# Mutating a nanobody against SMI1

The target was the cell wall assembly regulator SMI1 from Nonomuraea dietziae.

Target sequence: MRKLNAKVARAVDRQWRRIEAWLKTNAPRSHRTLGKPGEPEVIAAAEAEMGSLFPDDLRASLLRHDGVVHLDDVGAFGFLGNSNASVREIRDTWRQLCLIDDEDDGTQGFTDPRTEWWDGRMLPFGSDGLGNHLVVDSVKRDVGDTDHEGVMSFTPGGVRIRSYYALLKATADAMEDGGTIGYWKPEAVAGVLRWKAL

Starting nanobody, numbered sequentially along the chain: QVQLQESGGGLVQPGGSLRLSCAASGDIRLFLNMGWYRQSPGKQRELVATIETFGRAYHVYSVKGRFTISRENAKNAWYLQMNSLKPEDTGVYYCHALRPRRPDSWGQGTQVTVSS

In silico complex, binder last:
Amino acid sequence: MRKLNAKVARAVDRQWRRIEAWLKTNAPRSHRTLGKPGEPEVIAAAEAEMGSLFPDDLRASLLRHDGVVHLDDVGAFGFLGNSNASVREIRDTWRQLCLIDDEDDGTQGFTDPRTEWWDGRMLPFGSDGLGNHLVVDSVKRDVGDTDHEGVMSFTPGGVRIRSYYALLKATADAMEDGGTIGYWKPEAVAGVLRWKAL
Amino acid sequence: QVQLQESGGGLVQPGGSLRLSCAASGDIRLFLNMGWYRQSPGKQRELVATIETFGRAYHVYSVKGRFTISRENAKNAWYLQMNSLKPEDTGVYYCHALRPRRPDSWGQGTQVTVSS
């Protein structure tokens, strides 16, 4: 199995500890939705099927928290108004979006994969429940989002997020400082994490 | 255009159960999201439950623990199991599917009446 970069793993763990501490104090219902550690073999199987490697920061994160567990229908942890996907859900969402993209016989030819409705190199690690997903570009390693009515954009919340790790750190910073990520603000309401769009 | 057809509505006593079905004329793996809405007399249509690709379901608080949404890809169908029914659950129930870059698909509705 492919080894995880130890420096990246420690950096991801540091940001998760900041996020977990904030959740425990401010949004304990959301804290309880954090998934159990993922399995390296499940990640490897997903990579093999999808034909894309998960960047080490995303992989380290999934090995700490594999998506979310159901506590109630509201309060599942995620970023920027999304809920986190498990490795299995990433693979299955990828499979579905690829199937849909194959059925949408739209413009073909010389297109940038990052400006399409979907491209199979993307890793859909979040869902808003409304048909849109947060993605990591497996090649460029930055964070983007899909739009069920349009094309992908790599300025989630109106800002550039250069990696999954950068998203973790920005989230921890915003939680601790009462700040924002672009137009998204994390806040706690009745023990539940909510992302307010400004 | 995909067609949706509800079935399974009817009259039931409080505490009773019904199972609603939504049959789609096309492959439901092409929907990003599927769900059930209801409209009570004199009120706006409201969400009841949704289900994503791999069984992640969302139920509104008023039905949580009593209703369960599910899907069956092989039959191009999804379902709403409704237990412990209350008079306030009375209404027309619509199935709904989210289509990428197209208008949402809606069924015609099936009446659910909960009364003594």
């Amino acid at each position: 199995m492919r080894k995880l970069n130890a420096k990246v793993a420690r950096a991801v763990d540091r940001q998760w500890r900041r996020i977990e501490a904030w959740l425990k104090t401010n949004a304990p219902r959301s804290h309880r939705t954090l998934g159990k550690p993922g399995e390296p073999e499940v990640i490897a199987a997903a990579e093999a099927e999808m034909g894309s490697l998960f960047p080490d920061d995303l992989r380290a994160s999934l090995l700490r928290h594999d998506g979310v567990v159901h506590l109630d229908d509201v309060g599942a942890f995620g970023f920027l108004g999304n809920s986190n996907a498990s490795v299995r859900e990433i693979r299955d969402t990828w499979r579905q979006l690829c199937l849909i993209d194959d059925e949408d016989d739209g413009t073909q030819g010389f297109t940038d994969p990052r400006t399409e409705w979907w491209d199979g190199r993307m890793l859909p690690f979040g869902s808003d429940g409304l048909g849109n997903h947060l993605v990591v570009d497996s090649v460029k390693r930055d964070v983007g989002d899909t739009d069920h009515e349009g094309v992908m954009s790599f300025t989630p919340g109106g800002v550039r997020i250069r990696s999954y790790y950068a998203l973790l750190k920005a989230t921890a910073d915003a939680m601790e400082d009462g700040g924002t990520i672009g137009y998204w603000k994390p806040e706690a309401v009745a023990g539940v994490l909510r992302w307010k769009a400004l | 255009q995909v067609q949706l057809q509800e079935s399974g509505g009817g009259l039931v006593q409080p505490g009773g159960s019904l199972r609603l079905s939504c049959a789609a004329s096309g492959d439901i793996r092409l929907f990003l999201n599927m769900g059930w809405y209801r409209q009570s007399p004199g009120k706006q249509r409201e969400l009841v439950a949704t289900i994503e690709t791999f069984g992640r379901a969302y139920h509104v608080y008023s039905v949580k623990g009593r209703f369960t949404i599910s899907r069956e890809n092989a039959k191009n169908a999804w379902y709403l199991q409704m237990n412990s029914l209350k008079p306030e659950d009375t209404g027309v129930y619509y199935c709904h599917a989210l289509r990428p870059r197209r208008p949402d698909s809606w069924g015609q509705g099936t009446q659910v009446t909960v009364s003594s």

All structures and binding effects described here were predicted by computation, and none was measured in a laboratory.

1. The first step was E52L + R102H. The binder's E52, in CDR2, had hydrogen-bonded to target S127, and its R102, in CDR3, had formed a salt bridge with target D104. With both installed, the nanobody was predicted to be an inferior binder, so the starting sequence remained the working design. L52 lay against target G129, and H102 made a hydrogen bond in place of the salt bridge. Either lost interaction could have been responsible.

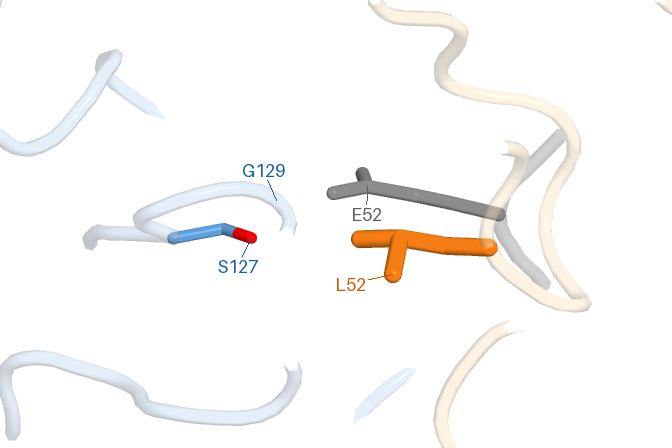
E52L beside target S127 and G129, with the old side chain in gray, the new one in orange and target residues in blue. In every panel, a dashed line is a polar contact in that particular model; the discussion ignores those that don't recur across predictions.

2. L30T changed a CDR1 leucine that had rested against target L99, I100 and E103. Modelled binding was worse than that of the working design. Threonine only grazed I100 and E103, and the binder's neighboring R29 lost contact with L99. A short, polar side chain probably covered this largely hydrophobic stretch of helix poorly.

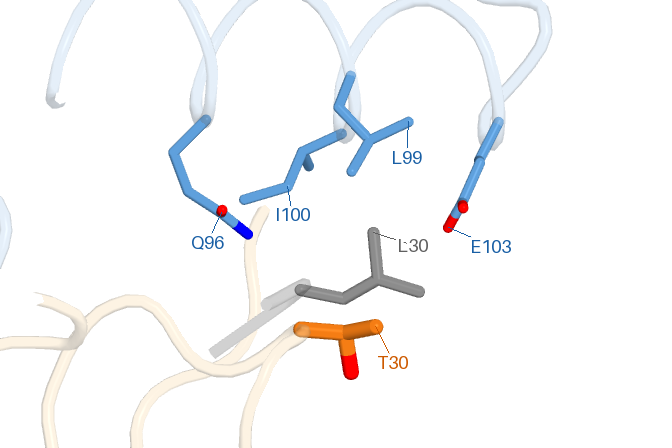
L30T with target Q96, L99, I100 and E103.

3. E52H replaced the glutamate bonded to target S127, this time alone. What followed was a predicted impairment of binding. Histidine made only glancing contact with target S127 and H133. Like leucine, it failed to keep the hydrogen bond, suggesting that a flexible carboxylate suited this serine better.

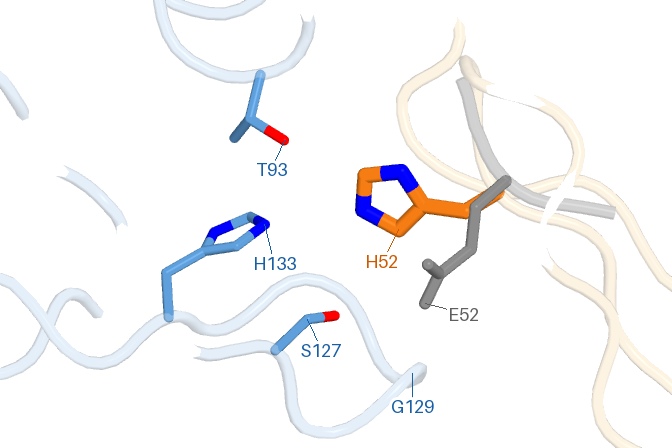
E52H with target T93, S127, G129 and H133.

4. R56G removed a CDR2 side chain that had formed a salt bridge with target E89 and a hydrogen bond to the backbone of target N84. The mutation was computed to be favorable and entered the working design. G56 merely brushed target H70, but binder F54 now met target Q96, and binder R99 paired with target D104. Hydrogen bonds from binder T53 to target Q96 and from binder R101 to target H148 were lost. Glycine may have let the loop settle in a way that outweighed these losses.

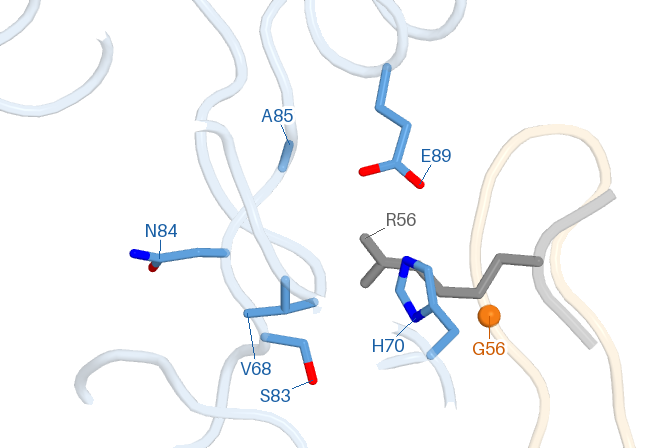
R56G with nearby target residues, including H70, N84 and E89.

5. L30R + A57T altered the CDR1 leucine lying on target L99, I100 and E103, along with a CDR2 alanine at the fringe of target D73. In the model, the pair appeared to leave the nanobody far worse at binding. It could not be placed reliably, so there were no new contacts to interpret. A charge on the hydrophobic patch was a plausible cause, though its effect could not be separated from that of A57T.

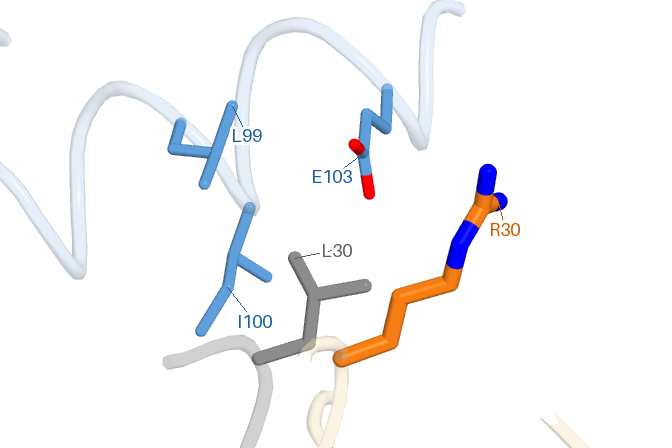
L30R with target L99, I100 and E103.

6. T53S took a methyl group from a CDR2 residue that now scarcely reached target Q96. According to the model, it probably lowered affinity, and it was dropped. S53 hydrogen-bonded to Q96, and binder E52 gained a hydrogen bond to the backbone of target G129. These apparent gains did not explain the result.

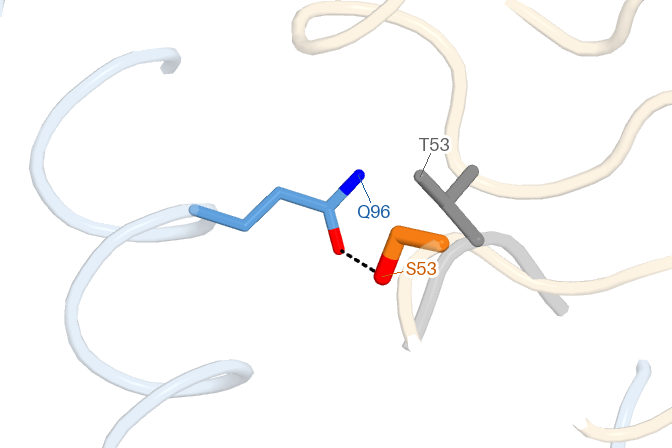
T53S with target Q96.

7. I28L + T53S combined the same mutation beside target Q96 with one at a CDR1 isoleucine that had no consistent target contact. The result was predicted to be a superior binder, and both mutations joined R56G in the working design. S53 again bonded to Q96, while L28 still made no steady contact. Binder L32 exchanged target H148 for Q96 and L97, and binder T50 gained a hydrogen bond to the backbone of target G129. Since T53S alone had been unfavorable, I28L made the difference in this background, perhaps by adjusting the shape of CDR1.

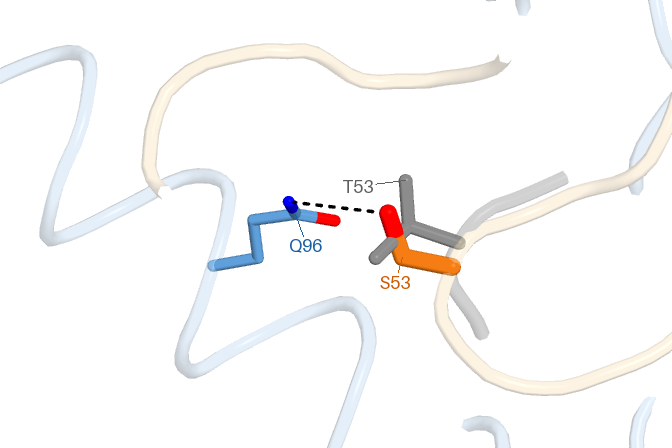
T53S, made together with I28L, beside target Q96.

8. R101K replaced a CDR3 arginine that had lain against target W117 and made a backbone hydrogen bond to target E149. Predicted binding was far worse than that of the working design. Lysine still reached W117, but the E149 bond was gone, and binder L32 slipped from target Q96 and L97 back to H148. Positive charge alone seemed insufficient. Arginine's flat guanidinium group may have fitted better beside the tryptophan ring.

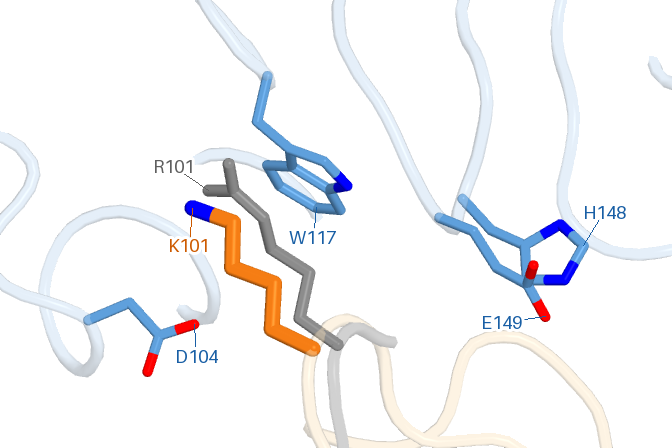
R101K with target D104, W117, H148 and E149.

9. Y58T + R99S changed a CDR2 tyrosine that had covered target S83, D128 and G129, and a CDR3 arginine paired with target D104. A large impairment of computed binding followed. T58 held no lasting contact, and S99 only skimmed target E149. Both an aromatic surface and a salt bridge had gone, and the step could not show which mattered more.

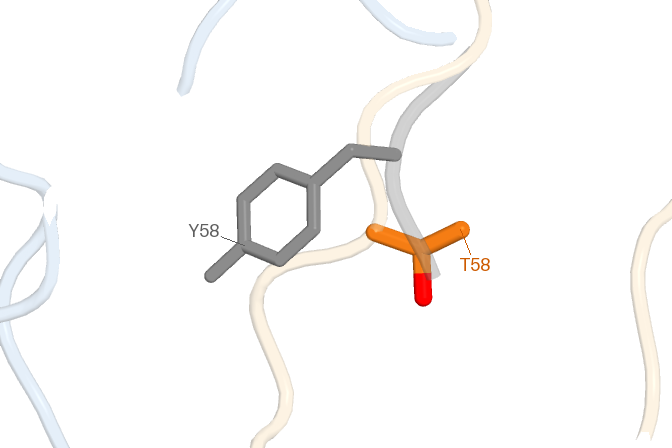
Y58T, with the old binder laid onto the new pose and no target residue close enough to be drawn.

10. F54G removed a CDR2 phenyl ring that had leaned on target D92. The prediction was strongly unfavorable. Glycine made only faint contact with target E89, D92 and T93, and binder S53 lost its hydrogen bond to target Q96. The ring probably both covered this part of the helix and steadied its neighbor.

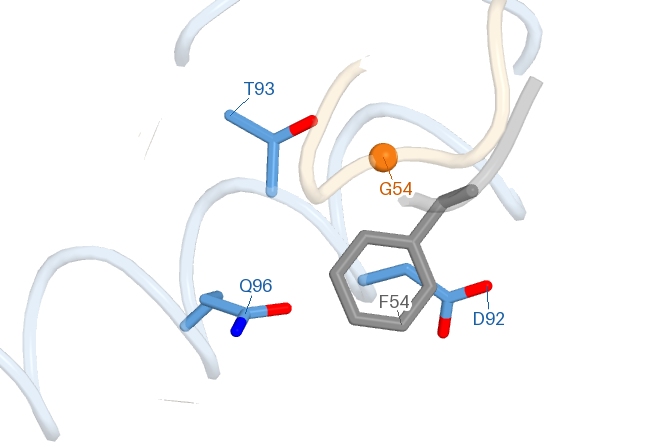
F54G with target D92, T93 and Q96.

11. L32P replaced a CDR1 leucine that had sat among target Q96, L97, I100 and G131. In the model, it appeared to leave the nanobody better at binding, and it was carried forward. Proline retained only I100. Binder F31 lost its backbone hydrogen bond to Q96, and binder Y58 lost contact with target S83 and D128. Binder R101, however, now formed salt bridges with target D101 and D104 and again bonded to the backbone of target H148. Proline restricts the backbone and may have held CDR1 in a shape that suited the wider interface.

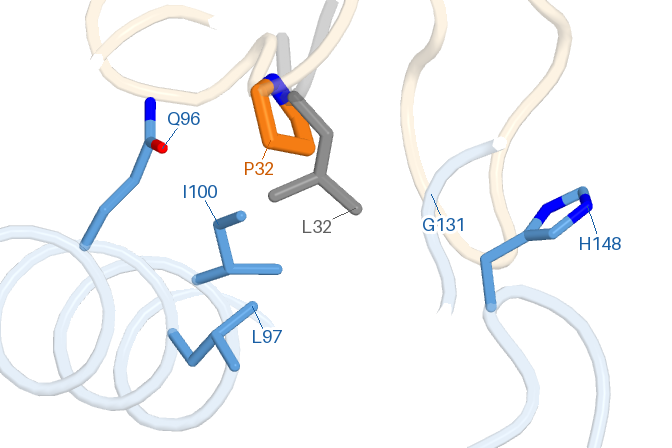
L32P with target Q96, L97, I100, G131 and H148.

12. P32H + R101K changed the proline touching target I100 and the arginine engaging target D101, D104, W117, H148 and E149. By the model's estimate, the pair probably lowered affinity. H32 met target G131 and hydrogen-bonded to target H133. K101 kept the salt bridges and the W117 contact but lost the backbone bonds to H148 and E149. That loss echoed step 8, although removing the proline could also have contributed.

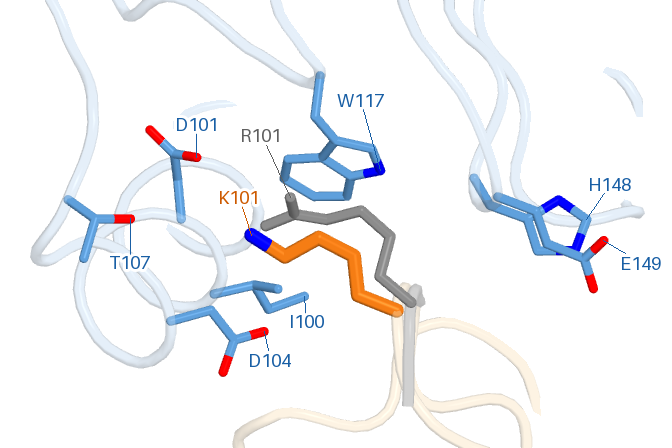
R101K with surrounding target residues, including D101, D104, W117, H148 and E149.

13. P100Y replaced a CDR3 proline nestled against target I100, W117 and H148. With tyrosine installed, the nanobody was predicted to be a far inferior binder. Y100 kept those partners, added target L97 and G131, and hydrogen-bonded to target H133. But the nanobody shifted, pulling its L30 off target L99 and E103 and its P32 off target I100. The larger ring apparently made room for itself at the expense of CDR1.

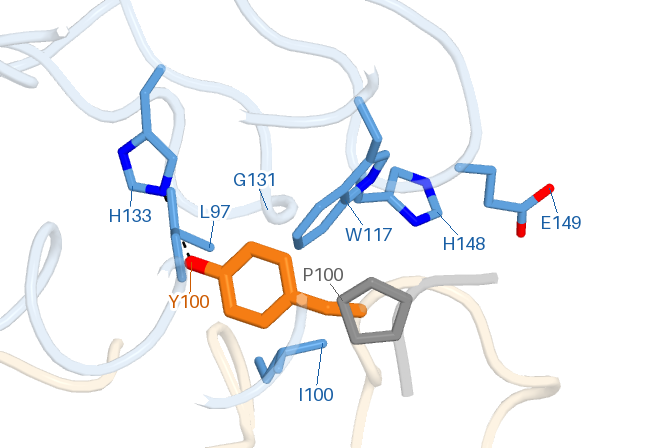
P100Y with nearby target residues, including L97, I100, W117, H133 and H148.

14. P32S put a small polar residue where proline had touched target I100. Computed binding fell below that of the working design. Serine only brushed target Q96 and G131. Binder F31 regained its backbone bond to Q96, while binder R101 lost its bond to target E149. Serine probably supplied neither proline's rigidity nor its nonpolar contact.

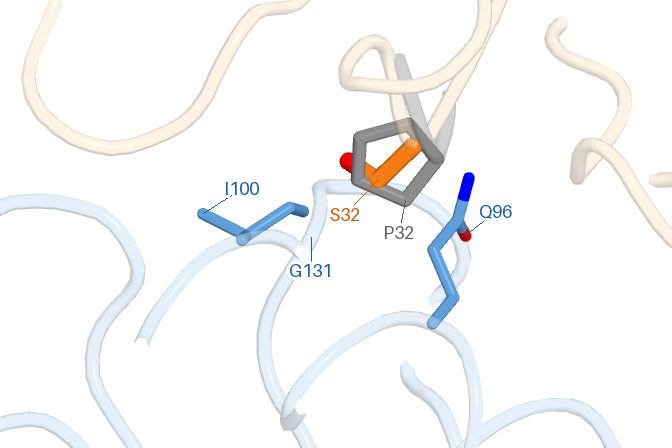
P32S with target Q96, I100 and G131.

15. R101Y exchanged the arginine that had bridged to target D101 and D104 while also engaging target W117, H148 and E149. The predicted consequence was impaired binding. Tyrosine lay against target W117, E149 and G150 and kept the backbone bond with H148, but the salt bridges and the E149 hydrogen bond disappeared. Together with the lysine results, this suggested that the site favored a side chain both flat and positively charged.

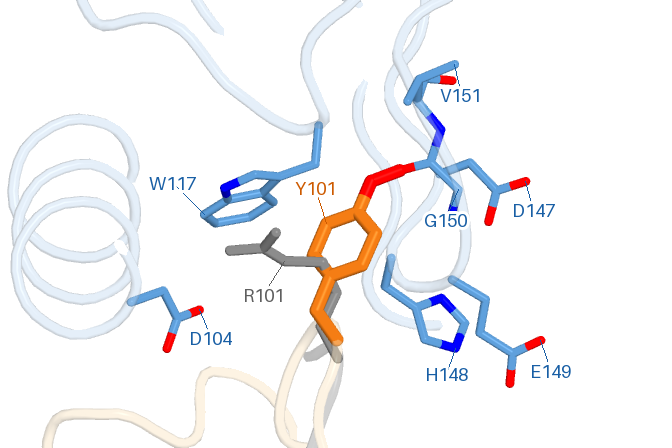
R101Y with surrounding target residues, including D104, W117, H148, E149 and G150.

16. P32V substituted a branched hydrophobic residue for the proline beside target I100. According to the model, it probably lowered affinity by a wide margin. Valine made only marginal contact with target Q96, L97, I100 and G131, and binder F31 again recovered its bond to Q96. Leucine, serine and valine had all allowed that bond yet fared worse than proline, so backbone shape likely mattered more here than hydrophobicity.

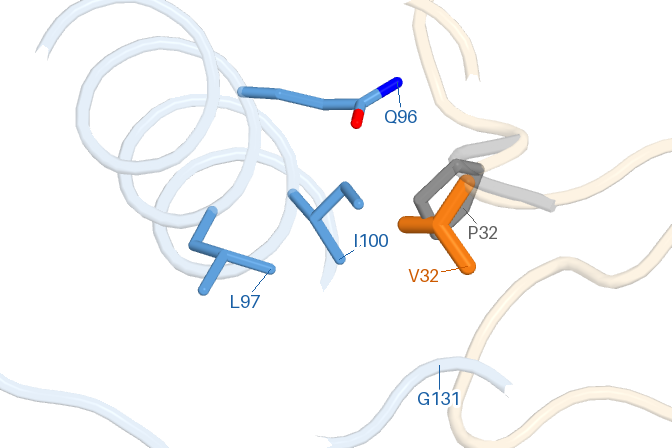
P32V with target Q96, L97, I100 and G131.

The best design overall carried I28L + L32P + T53S + R56G. It was predicted to bind far better than the starting nanobody, and its interface was modelled with confidence.

Final sequence: QVQLQESGGGLVQPGGSLRLSCAASGDLRLFPNMGWYRQSPGKQRELVATIESFGGAYHVYSVKGRFTISRENAKNAWYLQMNSLKPEDTGVYYCHALRPRRPDSWGQGTQVTVSS

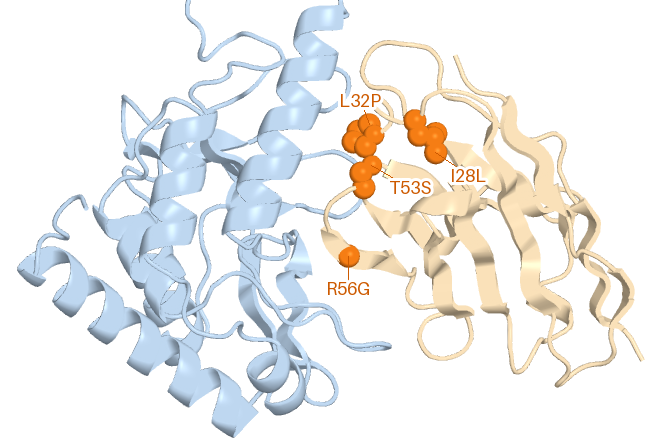
The whole final complex, with the target in pale blue, the binder in pale orange and the side chains that differ from the start as orange spheres.

In CDR1, the predictions favored a hydrophobic leucine at binder position 30 against target L99 and I100, proline at 32, and leucine at 28, which was tested only alongside S53. In CDR2, they favored glutamate at 52 to bond with target S127, an aromatic ring at 54 over target D92 and Q96, and glycine at 56. Binder N33 and T50 held the backbone of target G129. In CDR3, they favored a compact proline at 100 and an arginine at 101, which met both target W117 and the acidic target residues D101 and D104. Binder Y58, R99 and R102 also looked worth keeping, though each was changed only as part of a pair.

The predictions argued against shrinking binder position 30 or 54, putting a bulky ring at 100, replacing the proline at 32, or treating lysine as equivalent to arginine at 101. They also cautioned against choosing a mutation for its new contacts alone, since this target seemed to reward loops that fitted well together.